The target is Elongin-B: MDVFLMIRHHKTTIFTDAKENTTVYELKRIVEGILKRPPEDQKLYKDDQLLDDNKTLGDCGFTSQTARPQAPATVGLAFRSSGDSFEPLRVEPFSSPPELPDVMKPQETSGSANEQAVQ

The starting design is a 92-residue minibinder: NEAKELFKEFENVLEKLIDDKRERRRFFRLQRRYFRKAKKEFRKKHPDIKDEEAEEKVLKNFFLPFRYYLIAYLSGQPVEIPESYFIKAVLQ

A model of the two together, with the target as the first chain:
Amino acid sequence: MDVFLMIRHHKTTIFTDAKENTTVYELKRIVEGILKRPPEDQKLYKDDQLLDDNKTLGDCGFTSQTARPQAPATVGLAFRSSGDSFEPLRVEPFSSPPELPDVMKPQETSGSANEQAVQ
Amino acid sequence: NEAKELFKEFENVLEKLIDDKRERRRFFRLQRRYFRKAKKEFRKKHPDIKDEEAEEKVLKNFFLPFRYYLIAYLSGQPVEIPESYFIKAVLQ
């Protein structure tokens, strides 16, 4: 099952698709390819919860129902700063944009106001 | 037709949200390229489908992946949407 993610660090946002059975370590390899930092220098988070390398994204609660392309799930990222020390997790919030047009909203039912507050 | 109206609506949205003409043109070109690729990929999966039916399928979800892309862009957070992300999102 496909999961759709935003991997977020400070003012950087990376969009990626993965599988529910993708491991956290494998996701760190994807980050390494883009940001050029090895997995041992990375910590990944769901909200405030540190994710274990050996767990799958599904085990961590990223499912195809909660990590959708129109509302991707957020994975927080923090880097090692020096020696055994990591920076604190910090993700810059998105600005509040003007209301988006109806064509960008899920169709089926009216729920547009609720979707502005999601993710 | 319906596709033409949706592209015009998207262009109007870009004019409201993005002041830079170069950036509006870049978004518009990206949208058109991805629309053509998504339609091509859908027709490969459904080789007997009519062009109008393929177009309607693609248009149903076409703009959904752009939602968070625009939010991130307008927040000053540089992003790219990988082609695989877009195609999988549209054709789900």

The site spans the target strand around T13, F15 and D17, the loop containing P69 and Q70, and a proline-rich stretch from F94 to P106. All structures and outcomes here come from computation, not measurement. Each mutant is compared with its parent, the best design so far, and every swap is in the binder.

The first mutant is L17F/R67I/K88M/A89V. Binder L17, R67 and A89 touch target P98, Q70 and P69, respectively, while binder K88 forms salt bridges with target D2 and D17. Following these swaps, the complex shows greatly impaired predicted binding. No reliable pose emerges, so lost charge pairing and crowding at position 89 are only possible causes.

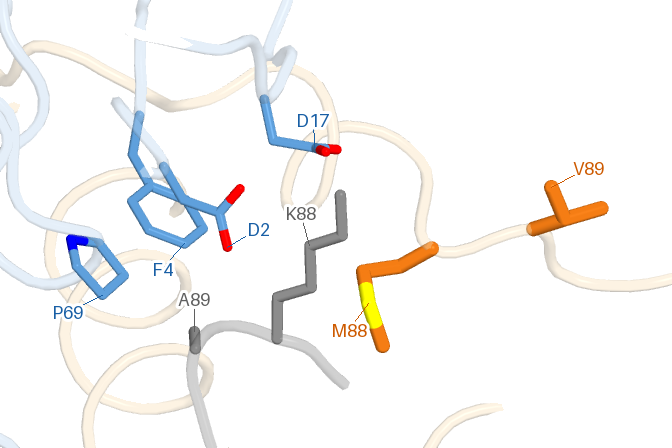
K88M/A89V overlaid on the parent's pose, with old side chains gray, new ones orange, and target D2, F4, D17 and P69 blue. Only one of the repeated predictions is pictured each time, with dashes for its possible hydrogen bonds; the text counts only contacts that most of the models share.

In L64R/F66M/Q77D/E80I, the old leucine touches target Q70, K105 and P106, and the glutamine hydrogen-bonds to target R8 and T13. Binder F66 and E80 only graze the target. Relative to the parent, predicted binding improves, and all four swaps are kept. Binder I80 forms backbone hydrogen bonds with target T13 and F15 and rests against I14 and I34. Binder R64 reaches target P69, M66 meets target M104, and D77 bonds to target S95. The strand-like pairing may explain the gain, though no swap is isolated.

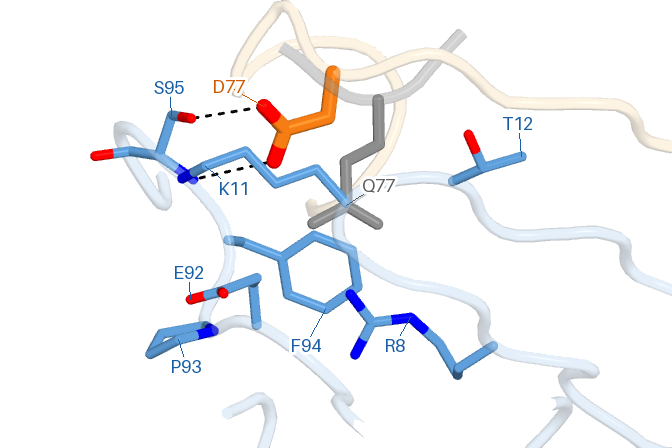
Q77D beside target R8, K11, E92, F94 and S95.

E9T/A72G/V79N/A89L changes contacts with target V103 (from binder E9), F15 (from A72 and V79), and F4 and P69 (from A89). Adding these swaps should make binding much weaker. Binder G72 loses steady contact, and L89 trades target F4 for Q70, suggesting that the alanines fit better.

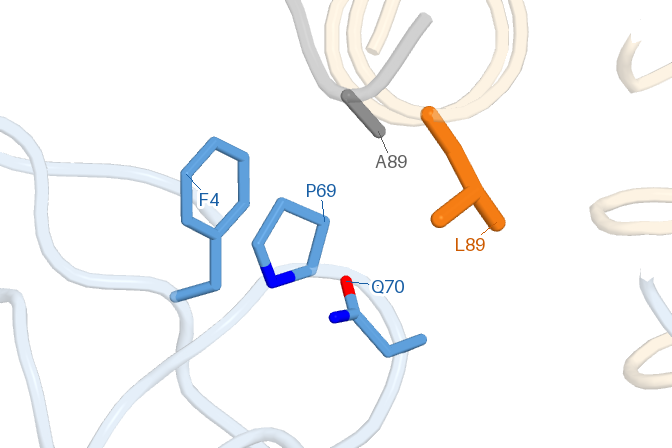
A89L beside target F4, P69 and Q70.

E9K/V13N/P78K/Y85F alters residues touching target V103, P101, T12 and the F15–D17 segment, respectively. Swapped into the parent, they leave predicted binding about the same. Binder F85 preserves the ring's packing, and K78 makes backbone bonds with target K11 and T13. Small gains and losses may cancel, and the parent stays.

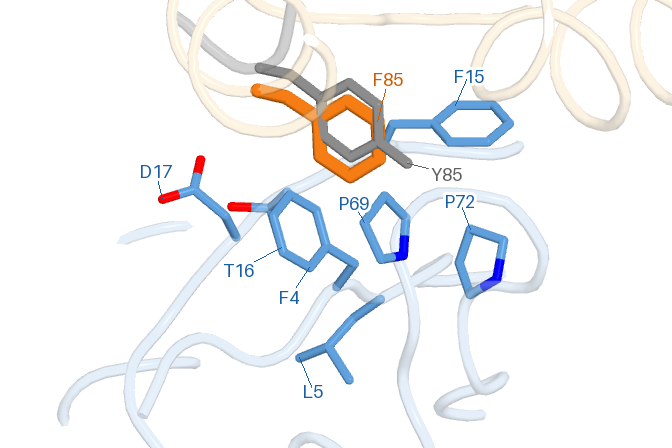
Y85F among target F4, F15, T16, D17 and P69.

In E9M/R64F/A72I/V79E, the original glutamate touches target V103, the arginine P69 and Q70, and the alanine and valine F15. The predicted effect on binding is a large reduction. Without a dependable pose, crowding at 72 or a charge beside target F15 remains conjecture.

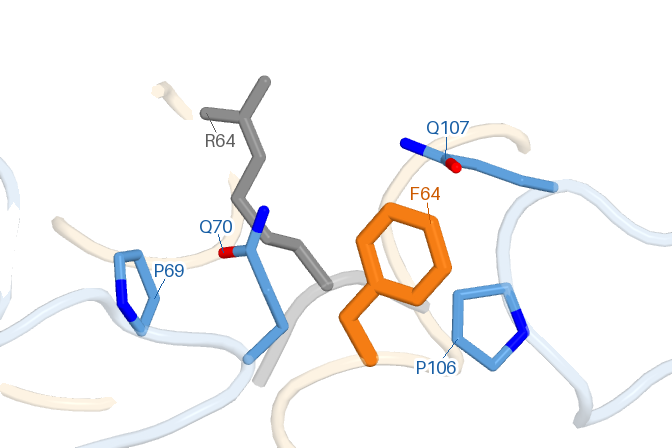
R64F with target P69, Q70, P106 and Q107.

Y68L replaces a ring lying against target M6, F15, Q70, A71 and P72. Following this swap, predicted binding is enhanced, and the mutant becomes the parent. Leucine retains target M6, F15 and P72 and adds V118, while binder Y85 regains a backbone bond to target D17. A smaller nonpolar side chain probably lets the surrounding surfaces settle together.

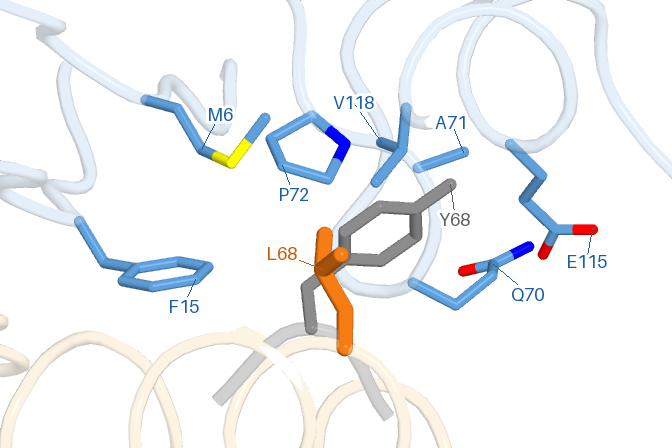
Y68L among target M6, F15, Q70, P72 and V118.

E9K/V13R changes binder helix 1 where it touches target V103 and P101. The resulting complex shows sharply impaired predicted binding. Binder R13 bonds to the backbone of target E99, but K9 has no steady partner, and binder L68 and A72 lose target M6 and F15. The new bond apparently cannot repay the lost packing.

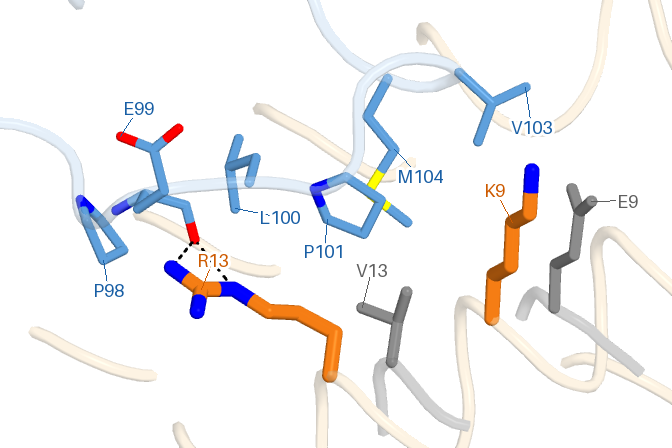
E9K/V13R near target E99, P101 and V103.

In E9S/V13K/M66S/D77R, the first three positions touch target V103, P101 and M104, and the aspartate bonds to target S95 beside K11. Relative to the parent, predicted binding deteriorates. Binder K13 still meets target P101, but S9, S66 and R77 make little contact. Shortened side chains and a positive charge near target K11 could both contribute.

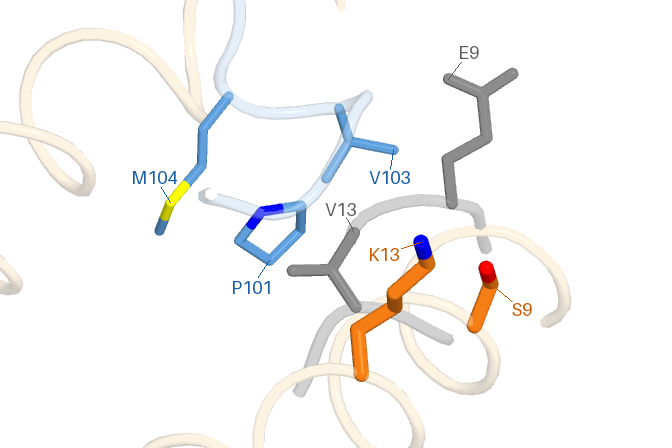
E9S/V13K near target P101, V103 and M104.

F63L/R67F replaces a phenylalanine that brushes target M104 and an arginine lying against target L100 and K105. Adding the pair should make binding little different. Binder L63 has no steady contact and F67 only skims target L100, suggesting that neither position contributes much here. The parent stays.

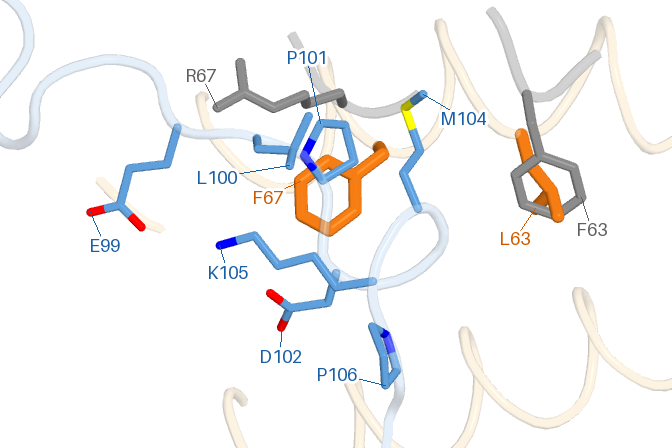
F63L/R67F near target L100, M104 and K105.

In E9K/L70V, the glutamate touches target V103, and the leucine lightly meets target L100 and M104. Swapped into the parent, the pair impairs predicted binding. Both new residues merely graze the target, and binder D77 loses target K11. These modest shifts do not clearly explain the result.

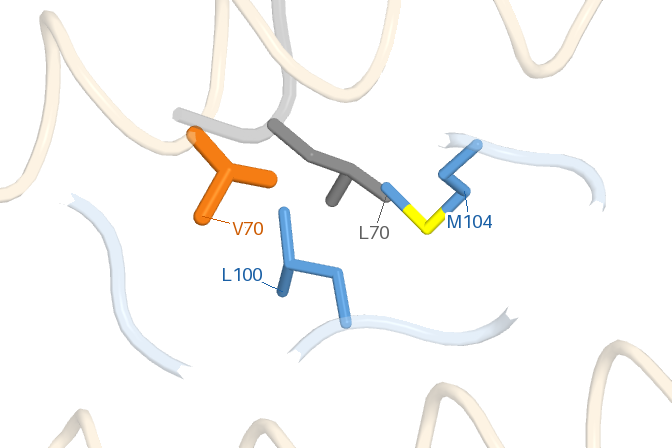
L70V beside target L100 and M104.

Y85F, now alone, alters a tyrosine that lies against target F4, F15, T16 and P69 and hydrogen-bonds to the P69 backbone. The predicted effect, judged against the parent, is a large reduction in binding. Phenylalanine keeps most of the packing but loses target P69. The hydroxyl bond is the likely difference: the earlier parent, which tolerated Y85F among other swaps, lacked that bond.

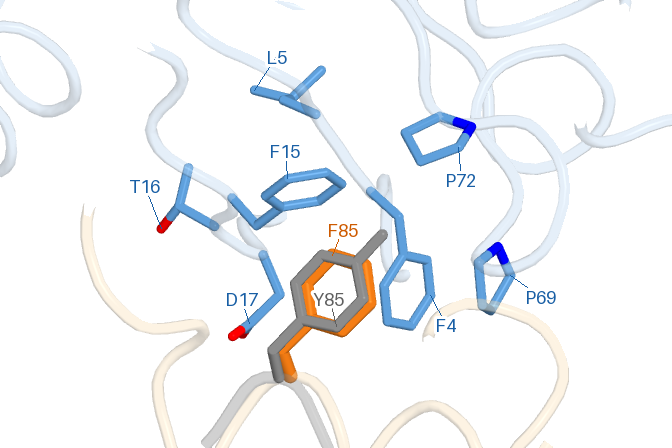
Y85F with target F4, F15, D17 and P69.

Y69S/L74R replaces a tyrosine grazing target F15 and a leucine resting on target P98. Following these swaps, predicted binding is greatly reduced. Binder R74 adds a bond to the backbone of target S96, but S69 disengages and binder P78 loses its backbone bond to target T13. The old nonpolar bulk may help position the binder's loop.

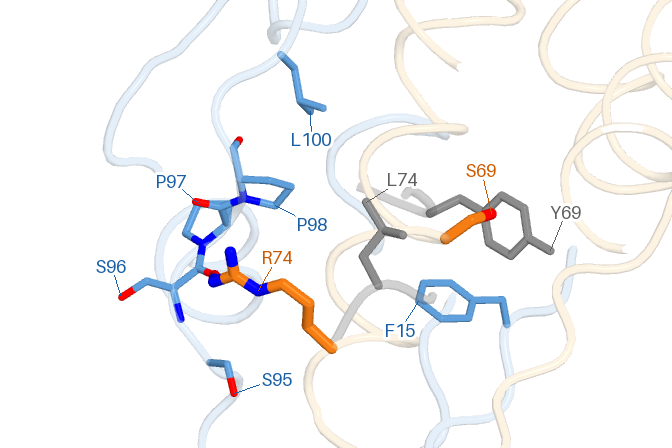
Y69S/L74R near target F15, S96 and P98.

E9D/L70R revisits the glutamate on target V103 and the leucine near target L100 and M104. The modelled complex shows severely impaired binding. Binder R70 lies against target M104, but D9 loses contact, and binder R64 and P65 lose target Q70 and P69. A charge in these nonpolar surroundings may displace helix 3.

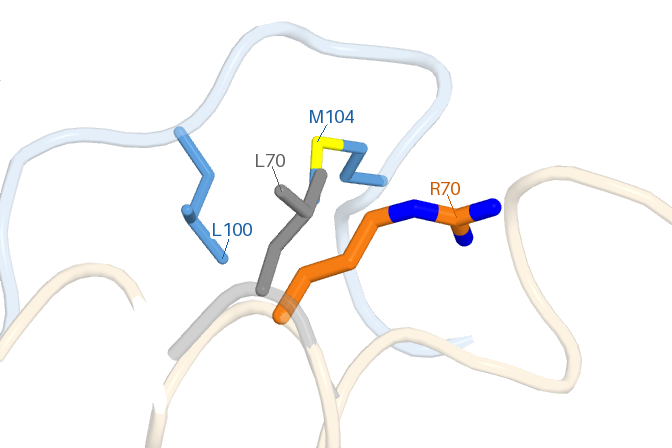
L70R beside target L100 and M104.

A89F replaces a methyl group touching target F4 and P69. Adding it to the binder should make binding far weaker. Like leucine before it, phenylalanine meets target P69 and Q70 but leaves F4. The space probably suits only a small side chain.

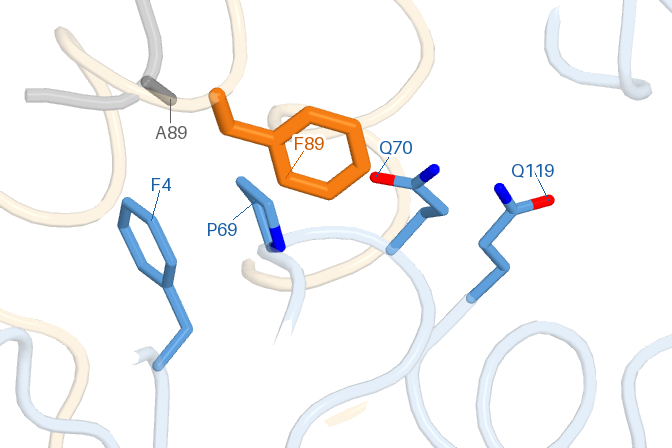
A89F beside target F4, P69 and Q70.

F63L/V79P changes a glancing contact with target M104 and a loop residue on target F15. Relative to the parent, predicted binding improves, and both swaps are kept. Binder P79 touches target T13 and F15, D77 gains a backbone bond to target K11, and L63 has no steady contact. Proline may stiffen the loop in a useful shape, although it is not tested alone.

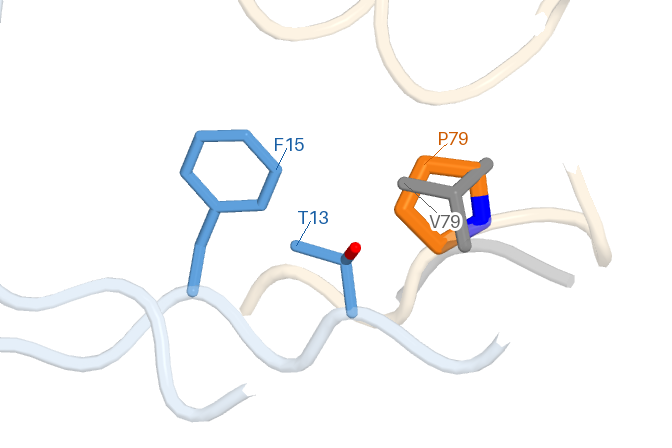
V79P beside target T13 and F15.

S84N replaces a serine that hydrogen-bonds to target D17. Swapped into the parent, it impairs predicted binding. Asparagine scarcely meets target D17, and binder Y85 loses its backbone bond to the same residue. The longer amide apparently cannot reproduce the geometry of the short hydroxyl.

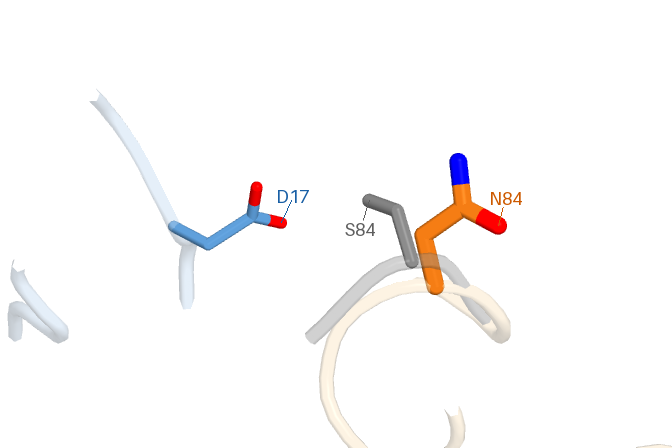
S84N beside target D17.

The best design carries F63L/L64R/F66M/Y68L/Q77D/V79P/E80I and is predicted to bind far better than the start: NEAKELFKEFENVLEKLIDDKRERRRFFRLQRRYFRKAKKEFRKKHPDIKDEEAEEKVLKNFLRPMRLYLIAYLSGDPPIIPESYFIKAVLQ

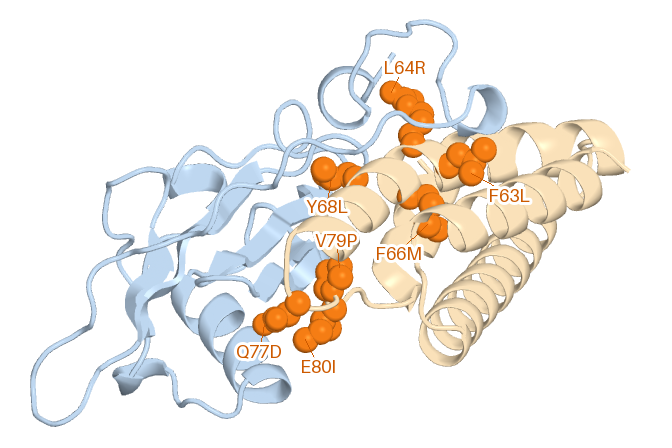
The final complex, with the target pale blue, the binder pale orange and side chains that differ from the start as orange spheres.

The predictions favor a binder that surrounds target F15 with well-fitted nonpolar groups and pairs its backbone with that strand. In helix 3, this means leucine rather than tyrosine at 68, with I71 and A72 against target F94. In the loop, binder D77, P79 and I80 follow the target from K11 to F15, though each arrived with other swaps. In helix 4, the models prefer serine at 84 for target D17, tyrosine at 85 for the backbone of target P69, and alanine at 89, while binder K88 pairs with target D2 and D17. Helix 1 adds packing against target P98, P101, V103 and M104.

The clearest changes to avoid, by prediction, are bulk at binder position 89, an amide at 84 and loss of the hydroxyl at 85. Combined mutants also argue, less firmly, against resizing binder A72 or replacing its leucines at 70 and 74 with arginine.